Reading an antibody interface with PqqD

An arginine on a helix of the target sits among a phenylalanine, a leucine and another arginine, all from an antibody's heavy chain. Near it lie more charged residues, a hydrophobic patch and a strand with accessible backbone. The target is PqqD, the peptide chaperone of pyrroloquinoline quinone biosynthesis, from Actinomycetes.

Target sequence: MTRPVLRRGVRLTYDRTRKTHVLLFPEGVLVPNPTAAAVLDLCDGASTVDDIAASLRKRYTGVQVGEVRDVLKRLTERRVVEWT

Starting antibody Fv: VH: QITLKESGPTLVKPTQTLTLTCTVSGFSLSYSSINWIRQPPGKALEWLGVIDSSGSTDYNAAFMSRLTITKDNSKNQVVLTMNNMDPVDTATYYCARQDDLLNLKAFDYWGQGTLVTVSS VL: DIQMTQSPSSLSASVGDRVTITCKASQDISDDLAWYQQKPGKAPKLLIYDASNRETGVPDRFSGSGYGTDFTFTISSLQPEDIATYFCQQSNSYPWTFGQGTKLEIK

Predicted complex (target, then binder):
Amino acid sequence: MTRPVLRRGVRLTYDRTRKTHVLLFPEGVLVPNPTAAAVLDLCDGASTVDDIAASLRKRYTGVQVGEVRDVLKRLTERRVVEWT
Amino acid sequence: QITLKESGPTLVKPTQTLTLTCTVSGFSLSYSSINWIRQPPGKALEWLGVIDSSGSTDYNAAFMSRLTITKDNSKNQVVLTMNNMDPVDTATYYCARQDDLLNLKAFDYWGQGTLVTVSS
Amino acid sequence: DIQMTQSPSSLSASVGDRVTITCKASQDISDDLAWYQQKPGKAPKLLIYDASNRETGVPDRFSGSGYGTDFTFTISSLQPEDIATYFCQQSNSYPWTFGQGTKLEIK
Repeated sequence: MTRPVLRRGVRLTYDRTRKTHVLLFPEGVLVPNPTAAAVLDLCDGASTVDDIAASLRKRYTGVQVGEVRDVLKRLTERRVVEWT
Repeated sequence: QITLKESGPTLVKPTQTLTLTCTVSGFSLSYSSINWIRQPPGKALEWLGVIDSSGSTDYNAAFMSRLTITKDNSKNQVVLTMNNMDPVDTATYYCARQDDLLNLKAFDYWGQGTLVTVSS
Repeated sequence: DIQMTQSPSSLSASVGDRVTITCKASQDISDDLAWYQQKPGKAPKLLIYDASNRETGVPDRFSGSGYGTDFTFTISSLQPEDIATYFCQQSNSYPWTFGQGTKLEIK
């Protein structure tokens, strides 16, 4: 089972000036939406997609594994996430 | 692979309604906004409007009286309808993706474009 | 509507040159500016977003800077494949608007 992690050189951090989480890249900065931020926070290289969905269900209702997988696919396409 | 493709008539007569379909592949319309942009021959690009991931629309006021954007997520299609076409509306029409997950305020993928000529 | 004015409208340069194109907004747009490359007969390609962020896969010779009303796009060392029209686009308020473009040629 593939385990998602932030791409090398990418950091998710809280930006006190913007009062929100930001993704810091070698190329620049992006501000993820709440859904992307929640998924990215769980991308530790040790959790599967199912593990991430289970963790999200502790805080949110109606979390579907397929939706989490789709979000991770989009983040991989944007070269934010890679897989171990 | 991510693709967008515009399809529809390439020639319409003045006063007719233009209907263009943007068919997308490799991504979900549930996480992306689709914008319509046109480029008259030799001129700057013009933004026409957007339908966001939730299905909400915003239109350029210059066109909003005759412009409608709709989508069908299950068919991977976004449809532009533009009434009362005039020769000045001759342009290449593009659909373009905007990624909602990362709040991207730019168009990261574009269709190839389709030239629509408005002539009697 | 926010007007986007580019300078110059055309530019000729040699391979290896530093190329600079400017874009001026008619009102403050913060960093809500993108730069695109468009080759003849092709759709635009995104190079820079949020004024200074390079799109993934874009060579590092392309860069952008600016905030507010004055923005700069730079190619640090011009390559033969960089022949294109370049234009800016603001995304601060609807309608989103584009600069008229700068045609870049290699001499």

Nothing here is measured in a lab: the structures are predicted and every outcome is computed. HC and LC mark the binder's heavy and light chains, each numbered sequentially.

That target arginine is Arg74, and its helix also carries Glu77 and Arg78. At the start, CDR-H1 lies against the helix, CDR-H3 reaches between it and target residues Leu30 to Ala36, and CDR-L2 follows target Glu27 to Val29. This design is our first running best.

Is HC N103Q likely to hurt the interaction? No, it is predicted to help. In CDR-H3, HC Asn103 hydrogen bonds to the backbone of target Val31. Glutamine keeps that bond, adds one to the backbone of Pro32, and rests against Pro32 and Asn33. The extra methylene probably lets the same amide reach further along the target. The substitution is carried forward.

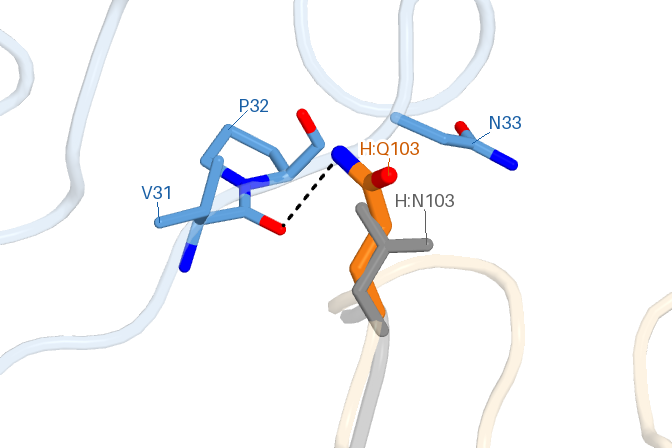
HC N103Q beside target Val31, Pro32 and Asn33, with the old side chain gray, the new one orange and target residues blue. The close-ups each come from a single predicted structure, whose polar contacts are dashed; the text follows the consensus of the predictions, so the two can differ.

Would HC L101I + HC Q103N + LC E55D bind any differently from the running best? Yes, far more weakly, by prediction. Beforehand, HC Leu101 touches target Ala36, Val71 and Arg74, HC Gln103 holds the backbone we just met, and LC Glu55 pairs with target Arg78. The variant cannot be placed reliably, so its contacts are unknown. Restoring asparagine gives up the earlier gain, while isoleucine's branching and aspartate's shorter reach may each cost more. We keep none of these substitutions.

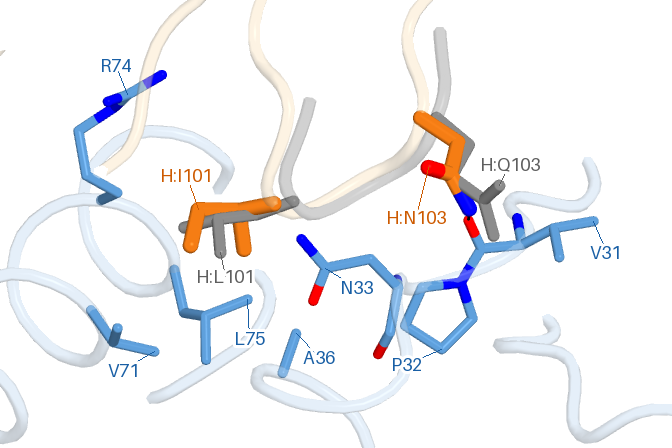
HC L101I + HC Q103N with target Val31 to Asn33, Ala36, Val71, Arg74 and Leu75.

Say we introduce HC L102D. What happens to binding? Predicted binding falls sharply. HC Leu102 nestles among target Leu30, Pro32, Leu75 and Arg78, where strand and helix come together. No dependable structure emerges with aspartate, but a carboxylate would presumably pay heavily for shedding water in such greasy surroundings. Leucine stays.

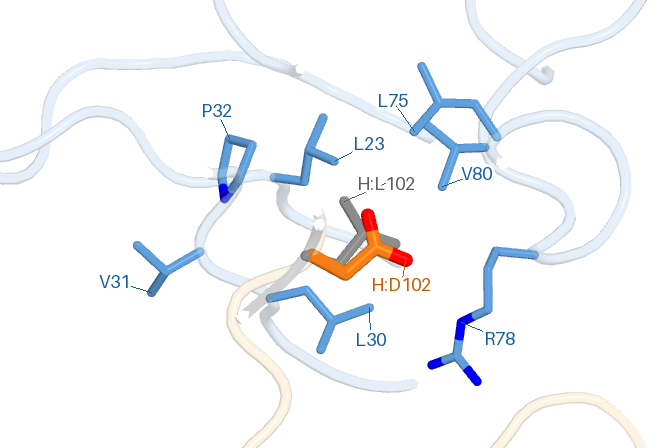
HC L102D laid onto the earlier design's pose, among target residues including Leu30, Pro32, Leu75 and Arg78.

Assume HC D99F is introduced. Is binding predicted to drop? Yes, steeply. In the running best, HC Asp99 of CDR-H3 forms a salt bridge with target Arg74. Phenylalanine removes the charge and adds bulk beside a basic stretch of helix. Either could be responsible, and the variant's position is too uncertain to tell us which. Aspartate is retained.

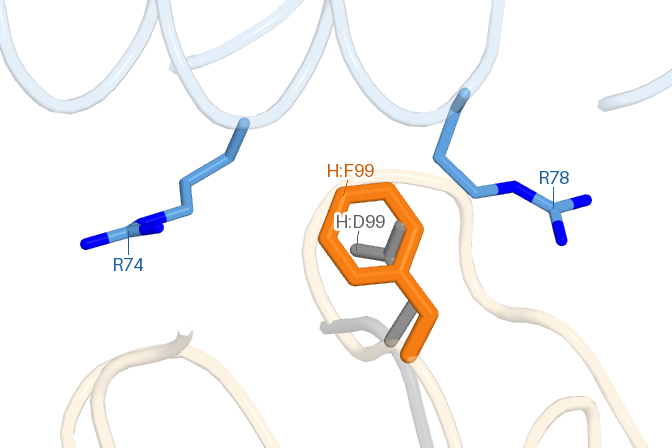
HC D99F with target Arg74 and Arg78.

Should we expect HC L101F to harm the interaction? Yes, the predicted harm is large. HC Leu101 makes a main-chain hydrogen bond with the backbone of target Asn33 while fitting against Ala36, Val71 and Arg74. Phenylalanine is hydrophobic too, yet yields no trustworthy arrangement, which suggests that shape matters here. The running best is unchanged.

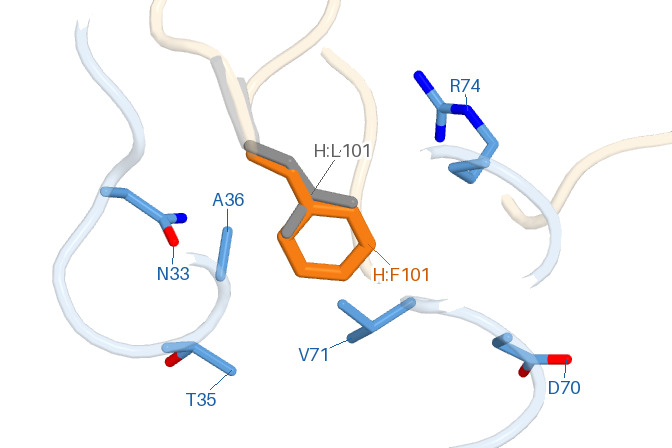
HC L101F with target Asn33, Thr35, Ala36, Asp70, Val71 and Arg74.

Would HC S30K make any difference? Yes, this variant is predicted to bind far more strongly. HC Ser30, in CDR-H1, has no lasting contact with the target, whereas lysine reaches target Glu67 and forms a salt bridge. Target Arg74 also gains hydrogen bonds from HC Ser32 and the backbones of HC Ser28 and Tyr31. The new charge pair may settle the whole loop against the helix. This becomes the running best.

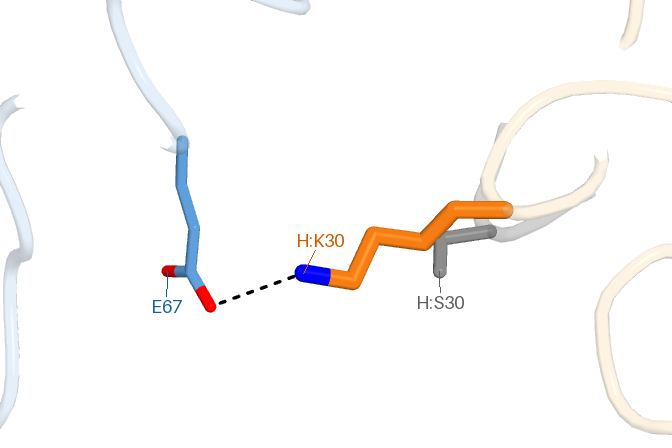
HC S30K with target Glu67.

Now take HC Y31P + HC D108E + LC N53S. What happens to binding? It is predicted to stay put. HC Pro31 trades tyrosine's packing against target Asp70 and Val71 for contact with Arg74, keeping the backbone hydrogen bond. HC Glu108 only grazes target Arg78, where aspartate made a salt bridge, and LC Ser53 preserves asparagine's contacts. Elsewhere, HC Leu101 leaves target Thr35, but HC Asp99 pairs with target Arg78 and HC Ser28 bonds to target Asp70. Gains and losses may cancel, and the variant is set aside.

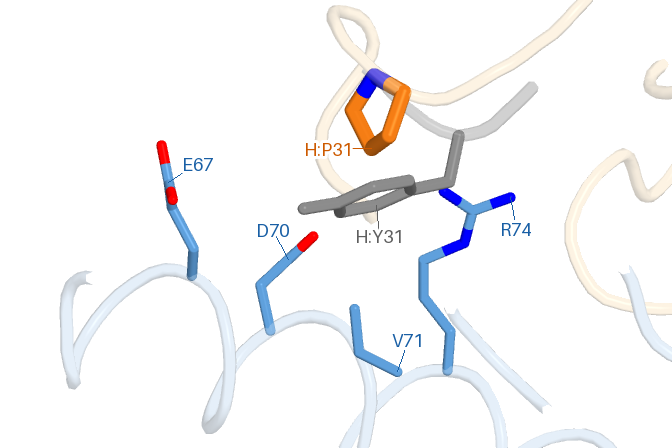
HC Y31P with target Glu67, Asp70, Val71 and Arg74.

Suppose we make HC L101S. Does predicted binding drop? Yes, by a wide margin. Leucine now contacts target Thr35 as well as Ala36, Val71 and Arg74. Small, polar serine probably leaves that space unfilled, though there is no reliable structure to inspect. Alongside the phenylalanine result, this points to a need for both hydrophobicity and fit. We keep leucine.

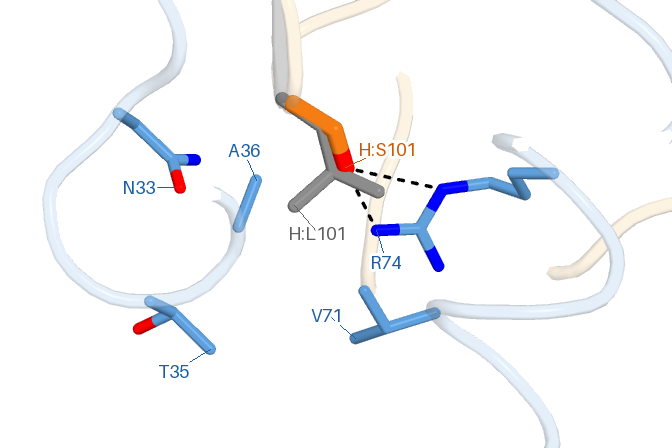
HC L101S with target Asn33, Thr35, Ala36, Val71 and Arg74.

Is HC S53D + HC S56K + LC N53S likely to hurt? No, the prediction is that it helps. Neither HC position, both in CDR-H2, holds a steady contact before or after. LC Ser53, like asparagine, lies against target Gly28 and hydrogen bonds to the backbone of Val29. The contacts do not explain the gain, and no single substitution can claim it. All three are carried forward.

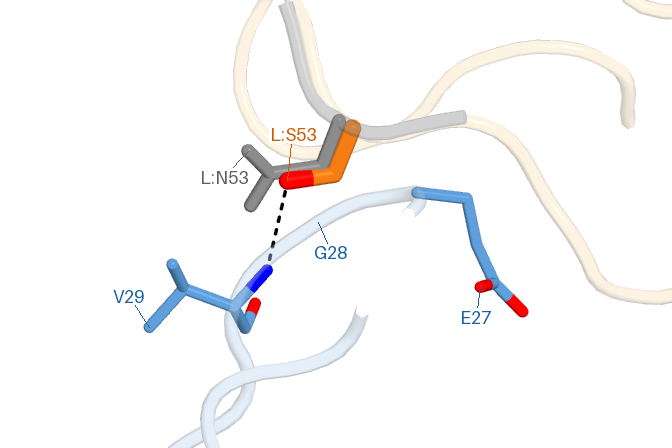
LC N53S with target Glu27, Gly28 and Val29.

Would HC G26N bind differently from this running best? No, computed binding is essentially the same. HC Gly26, at the start of CDR-H1, merely brushes target Lys73 and Glu77, and asparagine brushes only Glu77. The position seems too peripheral for an amide to add much, so glycine remains.

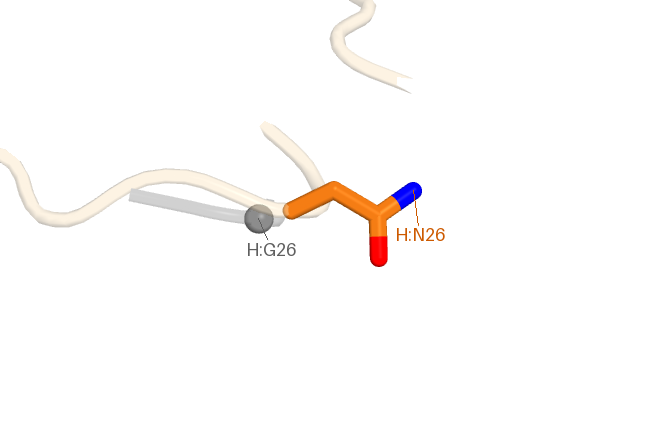
HC G26N, with no target residue close enough to be drawn.

What happens if we introduce HC S32E? Predicted binding decreases. Serine's hydrogen bond to target Arg74 gives way to a salt bridge and packing, and HC Asp99 picks up target Arg78. However, the backbones of HC Ser28 and Tyr31 both lose their bonds to target Arg74. The longer glutamate plausibly disrupts a network worth more than the new charge pairs. Serine stays.

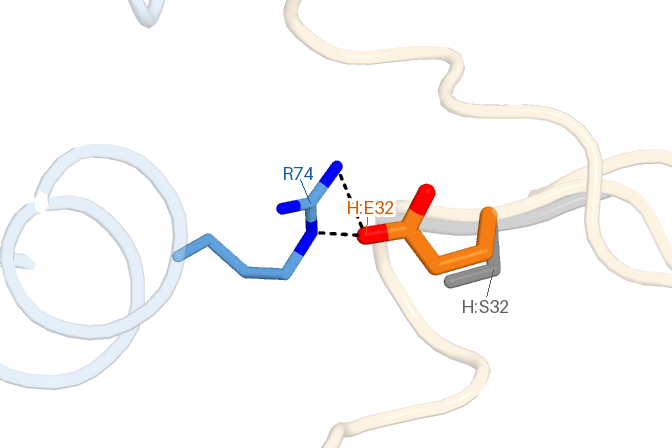
HC S32E with target Arg74.

Assume HC F27Y is made. Is binding predicted to drop? Yes, it is. This CDR-H1 phenylalanine hardly meets target Arg74, while tyrosine presses against it. The HC Gly26 backbone gains a bond to target Lys73, and HC Asp99 a salt bridge to target Arg78. But HC Ser28 loses its bond to target Arg74, and HC Arg97 its salt bridge with target Glu77. Accommodating the hydroxyl may displace these more useful contacts, and we keep phenylalanine.

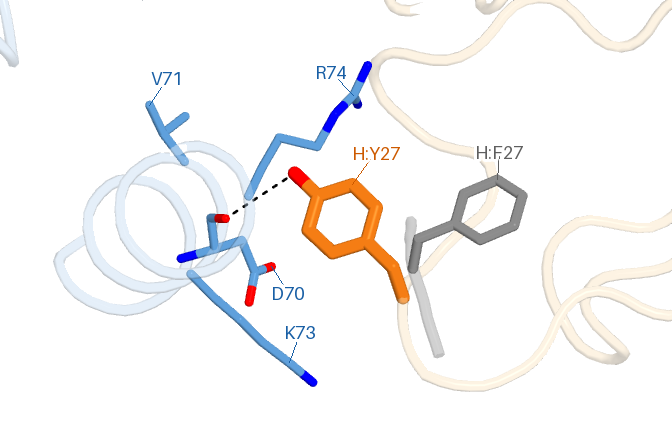
HC F27Y with target Asp70, Val71, Lys73 and Arg74.

Could HC Y31W weaken the interaction? Probably not, as predicted binding is about the same. Tryptophan keeps tyrosine's packing against target Asp70 and Val71 and its backbone bond to Arg74, and extends to Glu67. There appears to be room for a larger ring but little reward for it. Tyrosine remains.

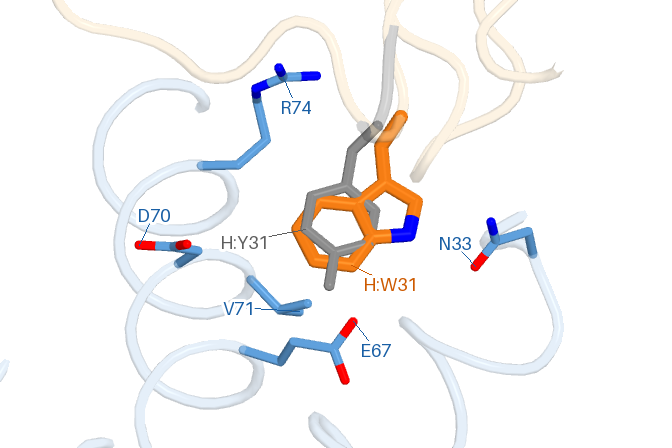
HC Y31W with target Asn33, Glu67, Asp70, Val71 and Arg74.

Would LC T56S change how strongly the binder holds on? No, the prediction hardly moves. This CDR-L2 threonine leans on target Arg79, and serine does likewise while adding a hydrogen bond to it. Such a bond may bring little when water can serve equally well. The running best stands.

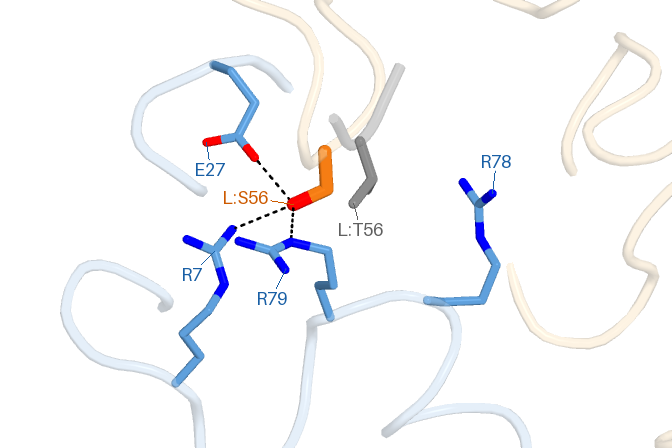
LC T56S with target Arg7, Glu27, Arg78 and Arg79.

Consider HC R97Y + LC S52G + LC R54K. What happens to binding? It is predicted to decrease. HC Arg97, in CDR-H3, sits near the like charges of target Arg74 and Arg78 but forms a salt bridge with Glu77. Tyrosine removes that repulsion and hydrogen bonds to target Arg74, yet forfeits the bridge. HC Ile2 also loses target Glu77, and HC Ser28 and Ser32 lose their bonds to target Arg74. Both LC positions meet target Glu27 as before, so suspicion falls on the tyrosine, although it is not tested alone. None of the three is kept.

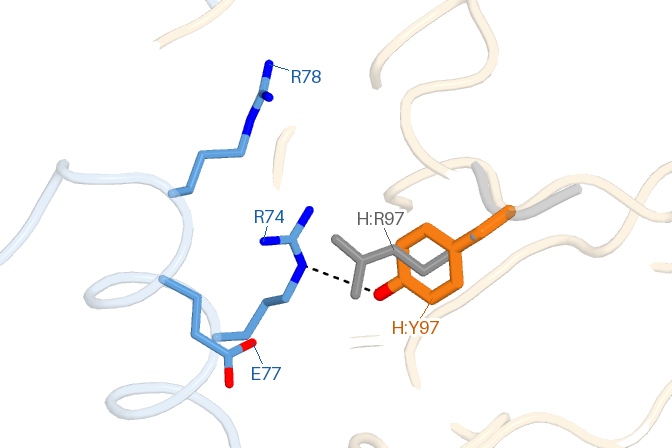
HC R97Y with target Arg74, Glu77 and Arg78.

The best design overall carries HC S30K + HC S53D + HC S56K + HC N103Q + LC N53S, and its predicted binding is far better than that of the start.

Its sequence: VH: QITLKESGPTLVKPTQTLTLTCTVSGFSLKYSSINWIRQPPGKALEWLGVIDDSGKTDYNAAFMSRLTITKDNSKNQVVLTMNNMDPVDTATYYCARQDDLLQLKAFDYWGQGTLVTVSS VL: DIQMTQSPSSLSASVGDRVTITCKASQDISDDLAWYQQKPGKAPKLLIYDASSRETGVPDRFSGSGYGTDFTFTISSLQPEDIATYFCQQSNSYPWTFGQGTKLEIK

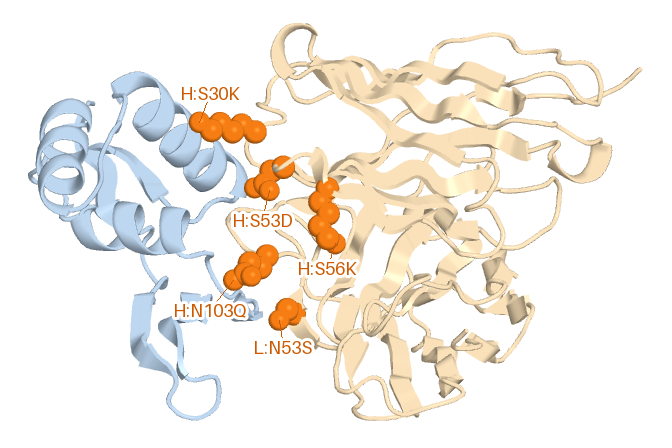
The whole final complex, with the target pale blue, the binder pale orange and side chains that differ from the start as orange spheres.

So what does this target want? The predictions favor leucines at HC 101 and 102, filling the hydrophobic patch beside the helix, and glutamine at HC 103 to reach the backbone of target Val31 and Pro32. Around them, they favor charges that match the helix: HC Lys30 for target Glu67, HC Asp99 for target Arg74 and, less certainly, HC Arg97 for target Glu77. HC Asp108 and LC Glu55 pair with target Arg78, though neither is tested alone, and CDR-L2 bonds to the target backbone at Glu27 and Val29.

The predictions also favor keeping phenylalanine at HC 27 and a small serine at HC 32, which leave the CDR-H1 hydrogen bonds to target Arg74 intact. HC 26, HC 31 and LC 56 tolerate the substitutions tried. What they disfavor is an acid at HC 102, an aromatic ring or a small polar residue at HC 101, a ring replacing the acid at HC 99, and new contacts that come at the cost of the network around target Arg74.